Scientist: The target is a thymidine kinase from a viral metagenome.

Target sequence: MGHLSLLIGCMFAQKTTELLRKVKRYKSIGYKVLVVNYVGDTRYGKDCIASHDKEVELATCVATLKEVDELVRSGEYHVVAIDEGQFFSDLYDNVSKWADELPIHVVISGLDGTSERKPFGDILRLIPHAEEVERLTAFCSECRDGTPATYSRYFGEIKKDEHGVAIGGAEAYRPVCRKHYVDSCRM

Starting minibinder: GAIERMRRLLEADDFEEARTLIFQAIYARNGGERAPAVFFMYRFMTLDEEEQRRYLRAAIEELAR

Here is the predicted structure of the unmutated complex.
Amino acid sequence: MGHLSLLIGCMFAQKTTELLRKVKRYKSIGYKVLVVNYVGDTRYGKDCIASHDKEVELATCVATLKEVDELVRSGEYHVVAIDEGQFFSDLYDNVSKWADELPIHVVISGLDGTSERKPFGDILRLIPHAEEVERLTAFCSECRDGTPATYSRYFGEIKKDEHGVAIGGAEAYRPVCRKHYVDSCRM
Amino acid sequence: GAIERMRRLLEADDFEEARTLIFQAIYARNGGERAPAVFFMYRFMTLDEEEQRRYLRAAIEELAR
Repeated sequence: MGHLSLLIGCMFAQKTTELLRKVKRYKSIGYKVLVVNYVGDTRYGKDCIASHDKEVELATCVATLKEVDELVRSGEYHVVAIDEGQFFSDLYDNVSKWADELPIHVVISGLDGTSERKPFGDILRLIPHAEEVERLTAFCSECRDGTPATYSRYFGEIKKDEHGVAIGGAEAYRPVCRKHYVDSCRM
Repeated sequence: GAIERMRRLLEADDFEEARTLIFQAIYARNGGERAPAVFFMYRFMTLDEEEQRRYLRAAIEELAR
């Protein structure tokens, strides 16, 4: 019998930082924690995930959660911590079974909504399964006065020329409150 | 190589494996910095299927240069 905790929210809400803080707390009392991150090719081996404030943990990097299913079921770990859960297409299928069948705590960090405020991947499908759900917020980048931001808004211009797509264009996304989300949609 | 494999996967509509290889290539191209690859995935997953196909194709061709 397991336990499922979700850390969800918009971009820049410090979800990875909170995940890593929980991992450190479990490890401090001797718990074995499997940290899982999305990279897609295990040939790169294990890697680190780093929070915005430079906290670092070793992670098992996989493309699908099926790749760690046997490890999760091995009985070696008390906790499975998954960062960027929205990227795993098999998130719901694996996590729901792990939480029901295994005596482990699953903690998942992920984006709950897209920039269009639609469900992101399987994250929302797991809410009915979770004992704990924490929705983290950022500060609205347009108000700049401490107003909470719950939405990730894309402010970039969609240009399909200049020989392609802006790969890794992080600067185009900003956390905003409802007012500034709605204002950004008006033209 | 990896680029040709990405193209074949896209032609076969295997978006999941194609996006995985593209993620890995972006990660490697940027010296192990995760952020560019993470934002690629974020953008990809917010698009509808037609836009996803175009986005993957554009990303593959950018990596090929």

Colleague: All structures and effects on binding here are computed predictions, not measurements.

Scientist: What does E62T do? The binder's E62, in helix 4, rests against target I167.

Colleague: It is predicted to be harmless. Threonine also reaches I167, so the contact seems not to need a long, charged side chain. The starting design stays.

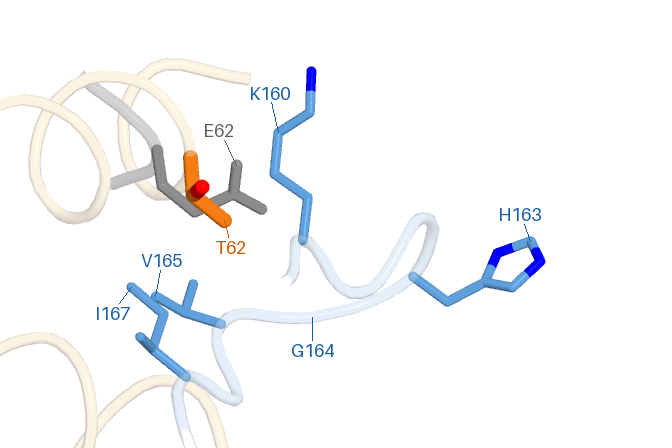
E62T near target V165 and I167, with the old side chain gray, the new one orange and target residues blue. Here and below, any dashes link polar atoms that lie close in one sampled model; only those that persist from model to model count as bonds in the text.

Scientist: And T20V? In helix 2, T20 hydrogen-bonds to target Y38.

Colleague: That is expected to enhance affinity, making this mutant the best design so far. Valine gives up the bond and settles against target V39 and A63, nonpolar neighbors that probably prefer a methyl to a hydroxyl.

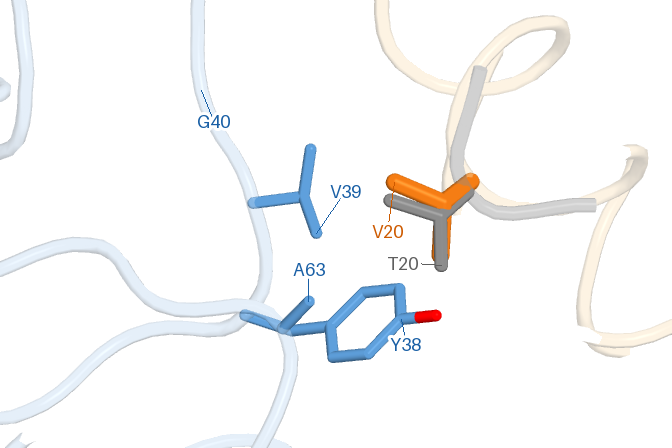
T20V with target Y38, V39 and A63.

Scientist: R34, in helix 3, hydrogen-bonds to the backbone of target Y38 and V39. What about R34H?

Colleague: It is predicted to weaken binding, so R34 stays. Histidine only grazes target N37 and Y38, probably being too short to make arginine's bonds.

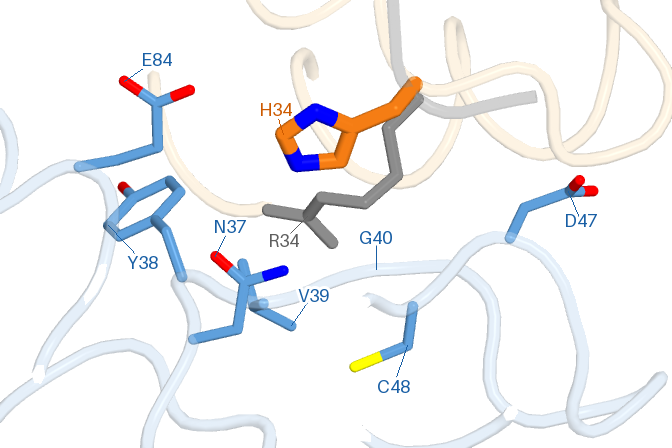
R34H with target N37, Y38 and V39.

Scientist: How does F23Q fare? F23, in helix 2, lies against target Y38 and V39.

Colleague: It is predicted to be very harmful and is dropped. The binder has no reliable placement, so its contacts can't be read. Losing an aromatic ring against this nonpolar patch is a plausible cause.

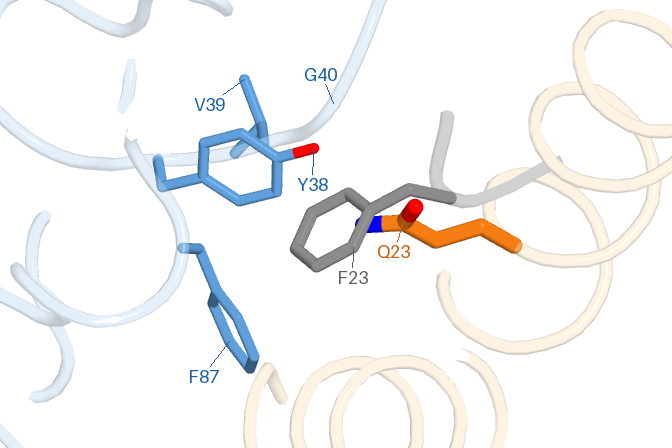
F23Q with target Y38, V39 and F87.

Scientist: What about Y27F+R34M? Y27, in helix 2, touches target G40 and D41, and R34 has those backbone bonds.

Colleague: The pair is expected to reduce affinity and is not kept. F27 makes no lasting contact, and M34 lies against target H52 instead. Both mutations remove hydrogen-bonding groups, but their effects can't be separated.

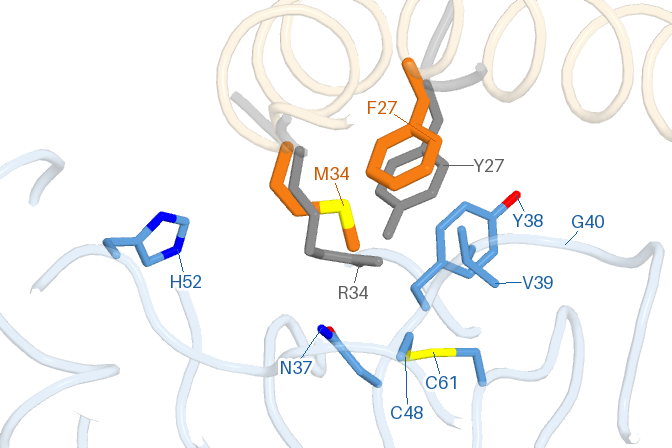
Y27F+R34M with target Y38, V39, G40 and H52.

Scientist: Y55, in helix 4, touches target A166 and hydrogen-bonds to its backbone. What happens with Y55W?

Colleague: Predicted binding is about the same, and Y55 stays. Tryptophan leans on target I158 instead, perhaps trading one contact for another of similar worth.

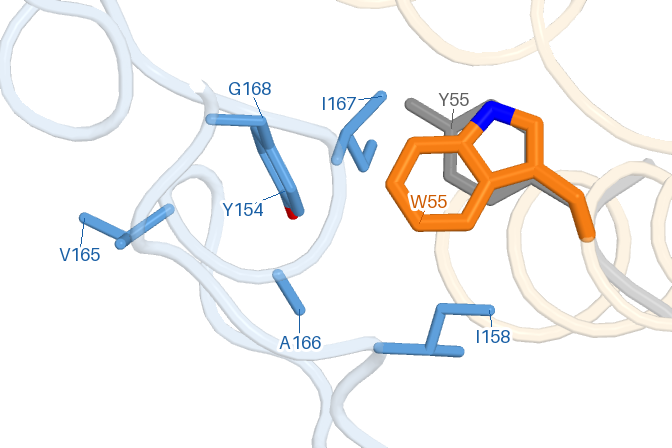
Y55W with target I158 and A166.

Scientist: And R43T? The binder's R43, in helix 3, rests against target Y154.

Colleague: This is predicted to be harmless, though it isn't adopted. Threonine hydrogen-bonds to target Y173, which may offset the lost contact.

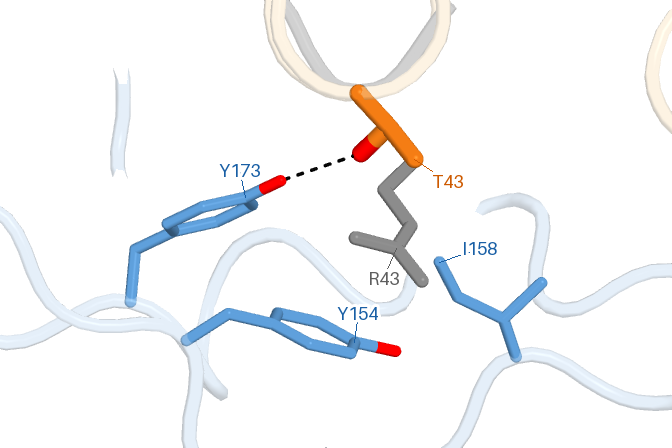
R43T with target Y154 and Y173.

Scientist: F40, in helix 3, only brushes target A166. What does F40W do?

Colleague: It is predicted to improve binding, giving a new best design so far. Tryptophan merely skims target I167, and the binder's V20 loses touch with target V39, so the contacts don't explain the gain.

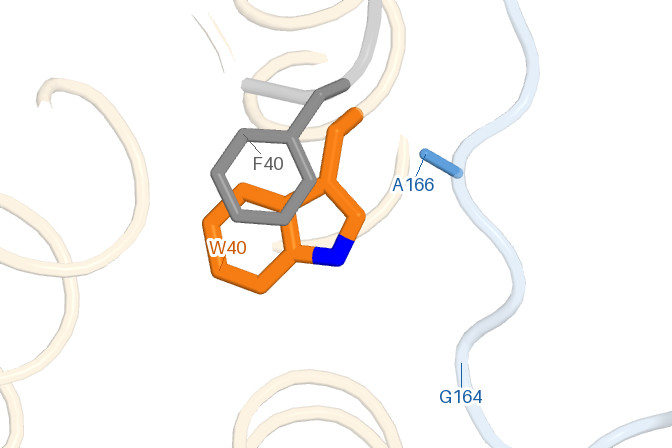
F40W with target G164 and A166.

Scientist: Back at the binder's R43, against target Y154, what about R43A?

Colleague: A loss of affinity is expected, so arginine stays. Alanine hardly reaches target Y173. It offers neither arginine's long contact surface nor threonine's hydroxyl, which may explain the difference.

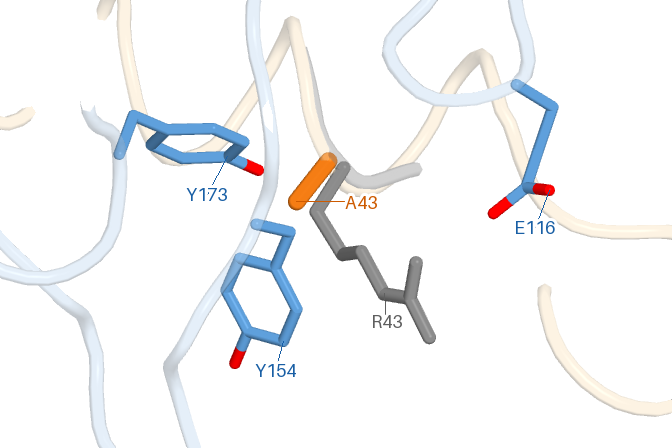
R43A with target E116, Y154 and Y173.

Scientist: R19, in helix 2, hydrogen-bonds to the backbone of target F87. How does R19W do?

Colleague: It is predicted to impair binding severely and is discarded. Tryptophan bonds to target Y38 instead. The rigid ring probably can't replace arginine's flexible reach to the F87 backbone.

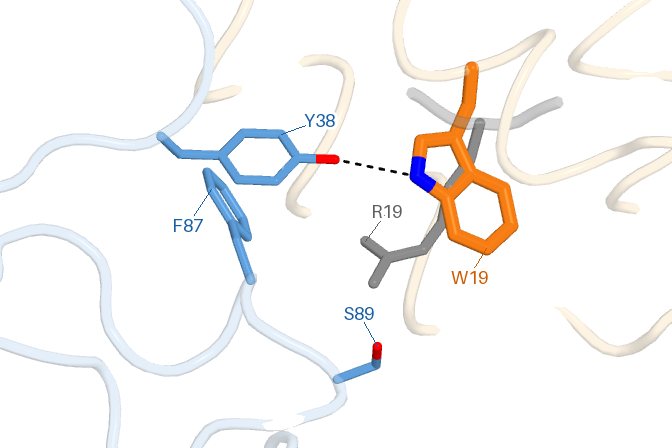
R19W with target Y38, F87 and S89.

Scientist: And Y27R+M45W? Y27 touches target G40 and D41, while M45, in helix 3, sits against target F87 and F120.

Colleague: Together they are predicted to weaken binding greatly, and neither is kept. The binder's position becomes uncertain. Tryptophan may crowd the phenylalanines, or arginine may suit position 27 poorly; this mutant can't tell us which.

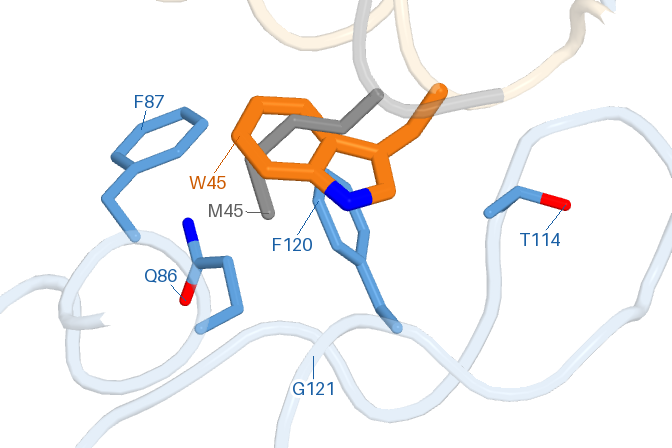
M45W with target F87, T114 and F120.

Scientist: What about V38N+T46S, both in helix 3? V38 contacts target F87, and T46 contacts target T114.

Colleague: The pair is predicted to be helpful and joins the best design so far. N38 still touches F87 and adds a hydrogen bond to target E84, while S46 keeps the T114 contact. An amide suits an acidic neighbor, but neither mutation can be credited alone.

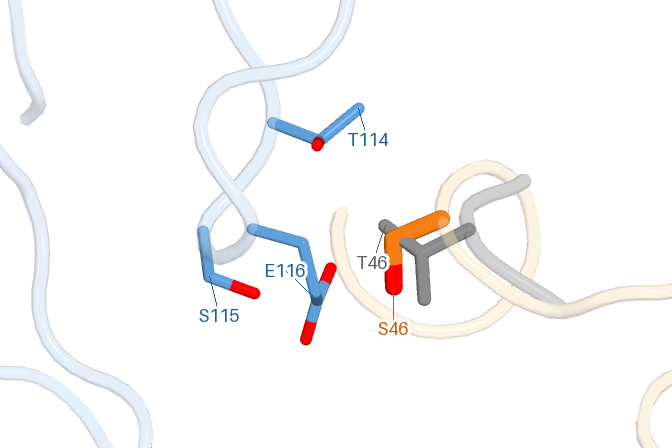
T46S with target T114, S115 and E116.

Scientist: M41, in helix 3, lies against target Y38 and F87. What does M41Y do?

Colleague: Affinity is expected to fall sharply, so M41 stays. Tyrosine touches both rings and even hydrogen-bonds to Y38. However, the binder's R19 and F23 lose their contacts with F87, and its R43 loses a bond to target S115. The bulkier ring probably nudges the binder out of place.

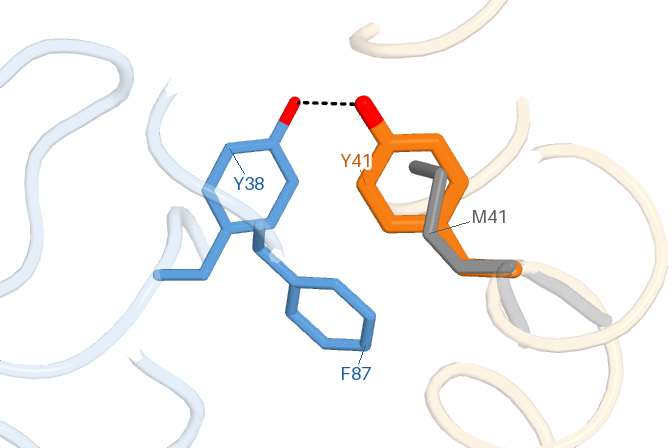
M41Y with target Y38 and F87.

Scientist: The binder's N38 bonds to target E84 and touches F87. How about N38Y?

Colleague: It is predicted to be harmful and is set aside. Tyrosine touches both residues without making the bond, and the binder's F23 loses contact with F87. The site seems to prefer something compact.

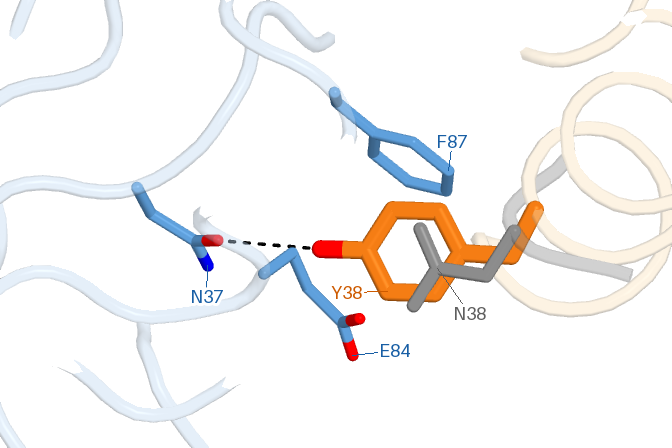
N38Y with target N37, E84 and F87.

Scientist: And F23Y? F23 now rests against target Y38, V39 and F87.

Colleague: That is predicted to strengthen binding, and it becomes the best design so far. The ring keeps those contacts. Elsewhere, the binder's E17 gains a salt bridge with target R43, and its Q24 bonds to the backbone of target G40 and T42. The new hydroxyl shows no bond to the target, so the benefit may come from how helix 2 settles.

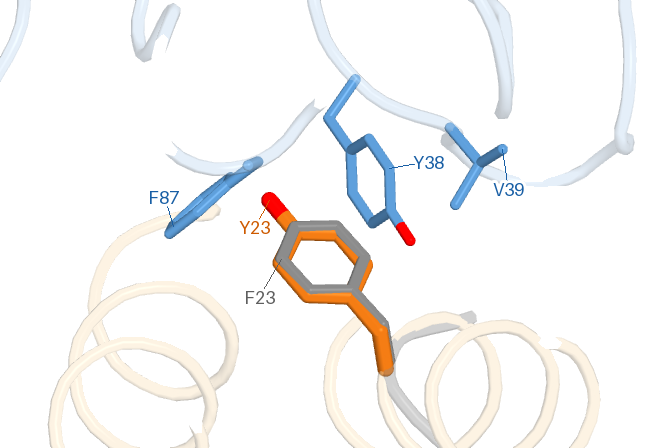
F23Y with target Y38, V39 and F87.

Scientist: What happens with M45L, where methionine contacts target F87 and F120?

Colleague: Little change in binding is predicted, and M45 stays. Leucine touches both rings, presumably because it is similarly sized and nonpolar.

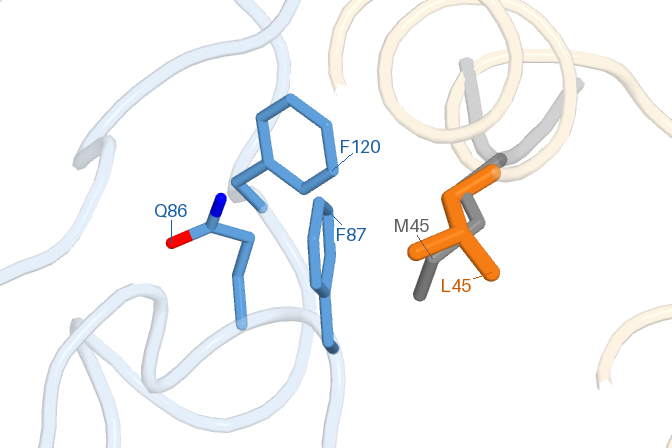
M45L with target Q86, F87 and F120.

Scientist: Which design is best overall?

Colleague: The one carrying T20V+F23Y+V38N+F40W+T46S. It is predicted to bind far better than the start, with a confidently modelled interface.

Final sequence: GAIERMRRLLEADDFEEARVLIYQAIYARNGGERAPANFWMYRFMSLDEEEQRRYLRAAIEELAR

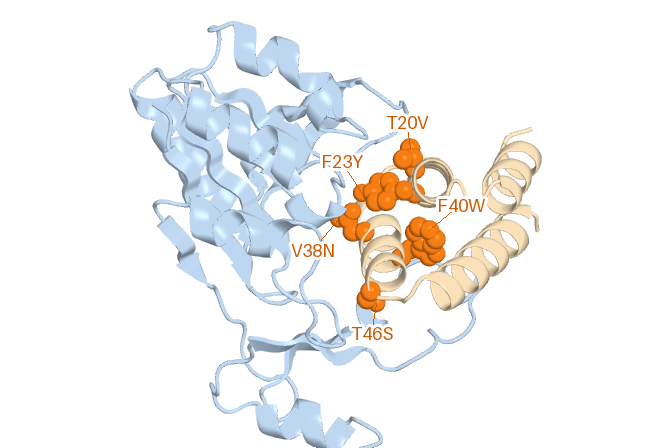
The final complex, with the target pale blue, the binder pale orange and side chains that differ from the start as orange spheres.

Scientist: So what does this target want from a binder?

Colleague: The predictions favor close nonpolar contact from helices 2 and 3 around target Y38, V39, F87 and F120. On the binder, that means valine at 20, an aromatic ring at 23 (preferably tyrosine), methionine at 41, and methionine or leucine at 45. The binder's F39 and Y42 cover the area around target M11, though neither is varied here.

Among polar contacts, they favor arginines at binder positions 19 and 34 to reach the target's backbone, and arginine or threonine at 43. They also favor tryptophan at 40, for unclear reasons, and N38 with S46 as a pair. Positions 55 and 62 tolerate the changes tried.

They disfavor large rings at 19, 38 and 41, glutamine at 23, histidine at 34, alanine at 43, and both paired changes that replace Y27. A new hydrogen bond is no guarantee of predicted gain, especially when neighboring contacts are lost.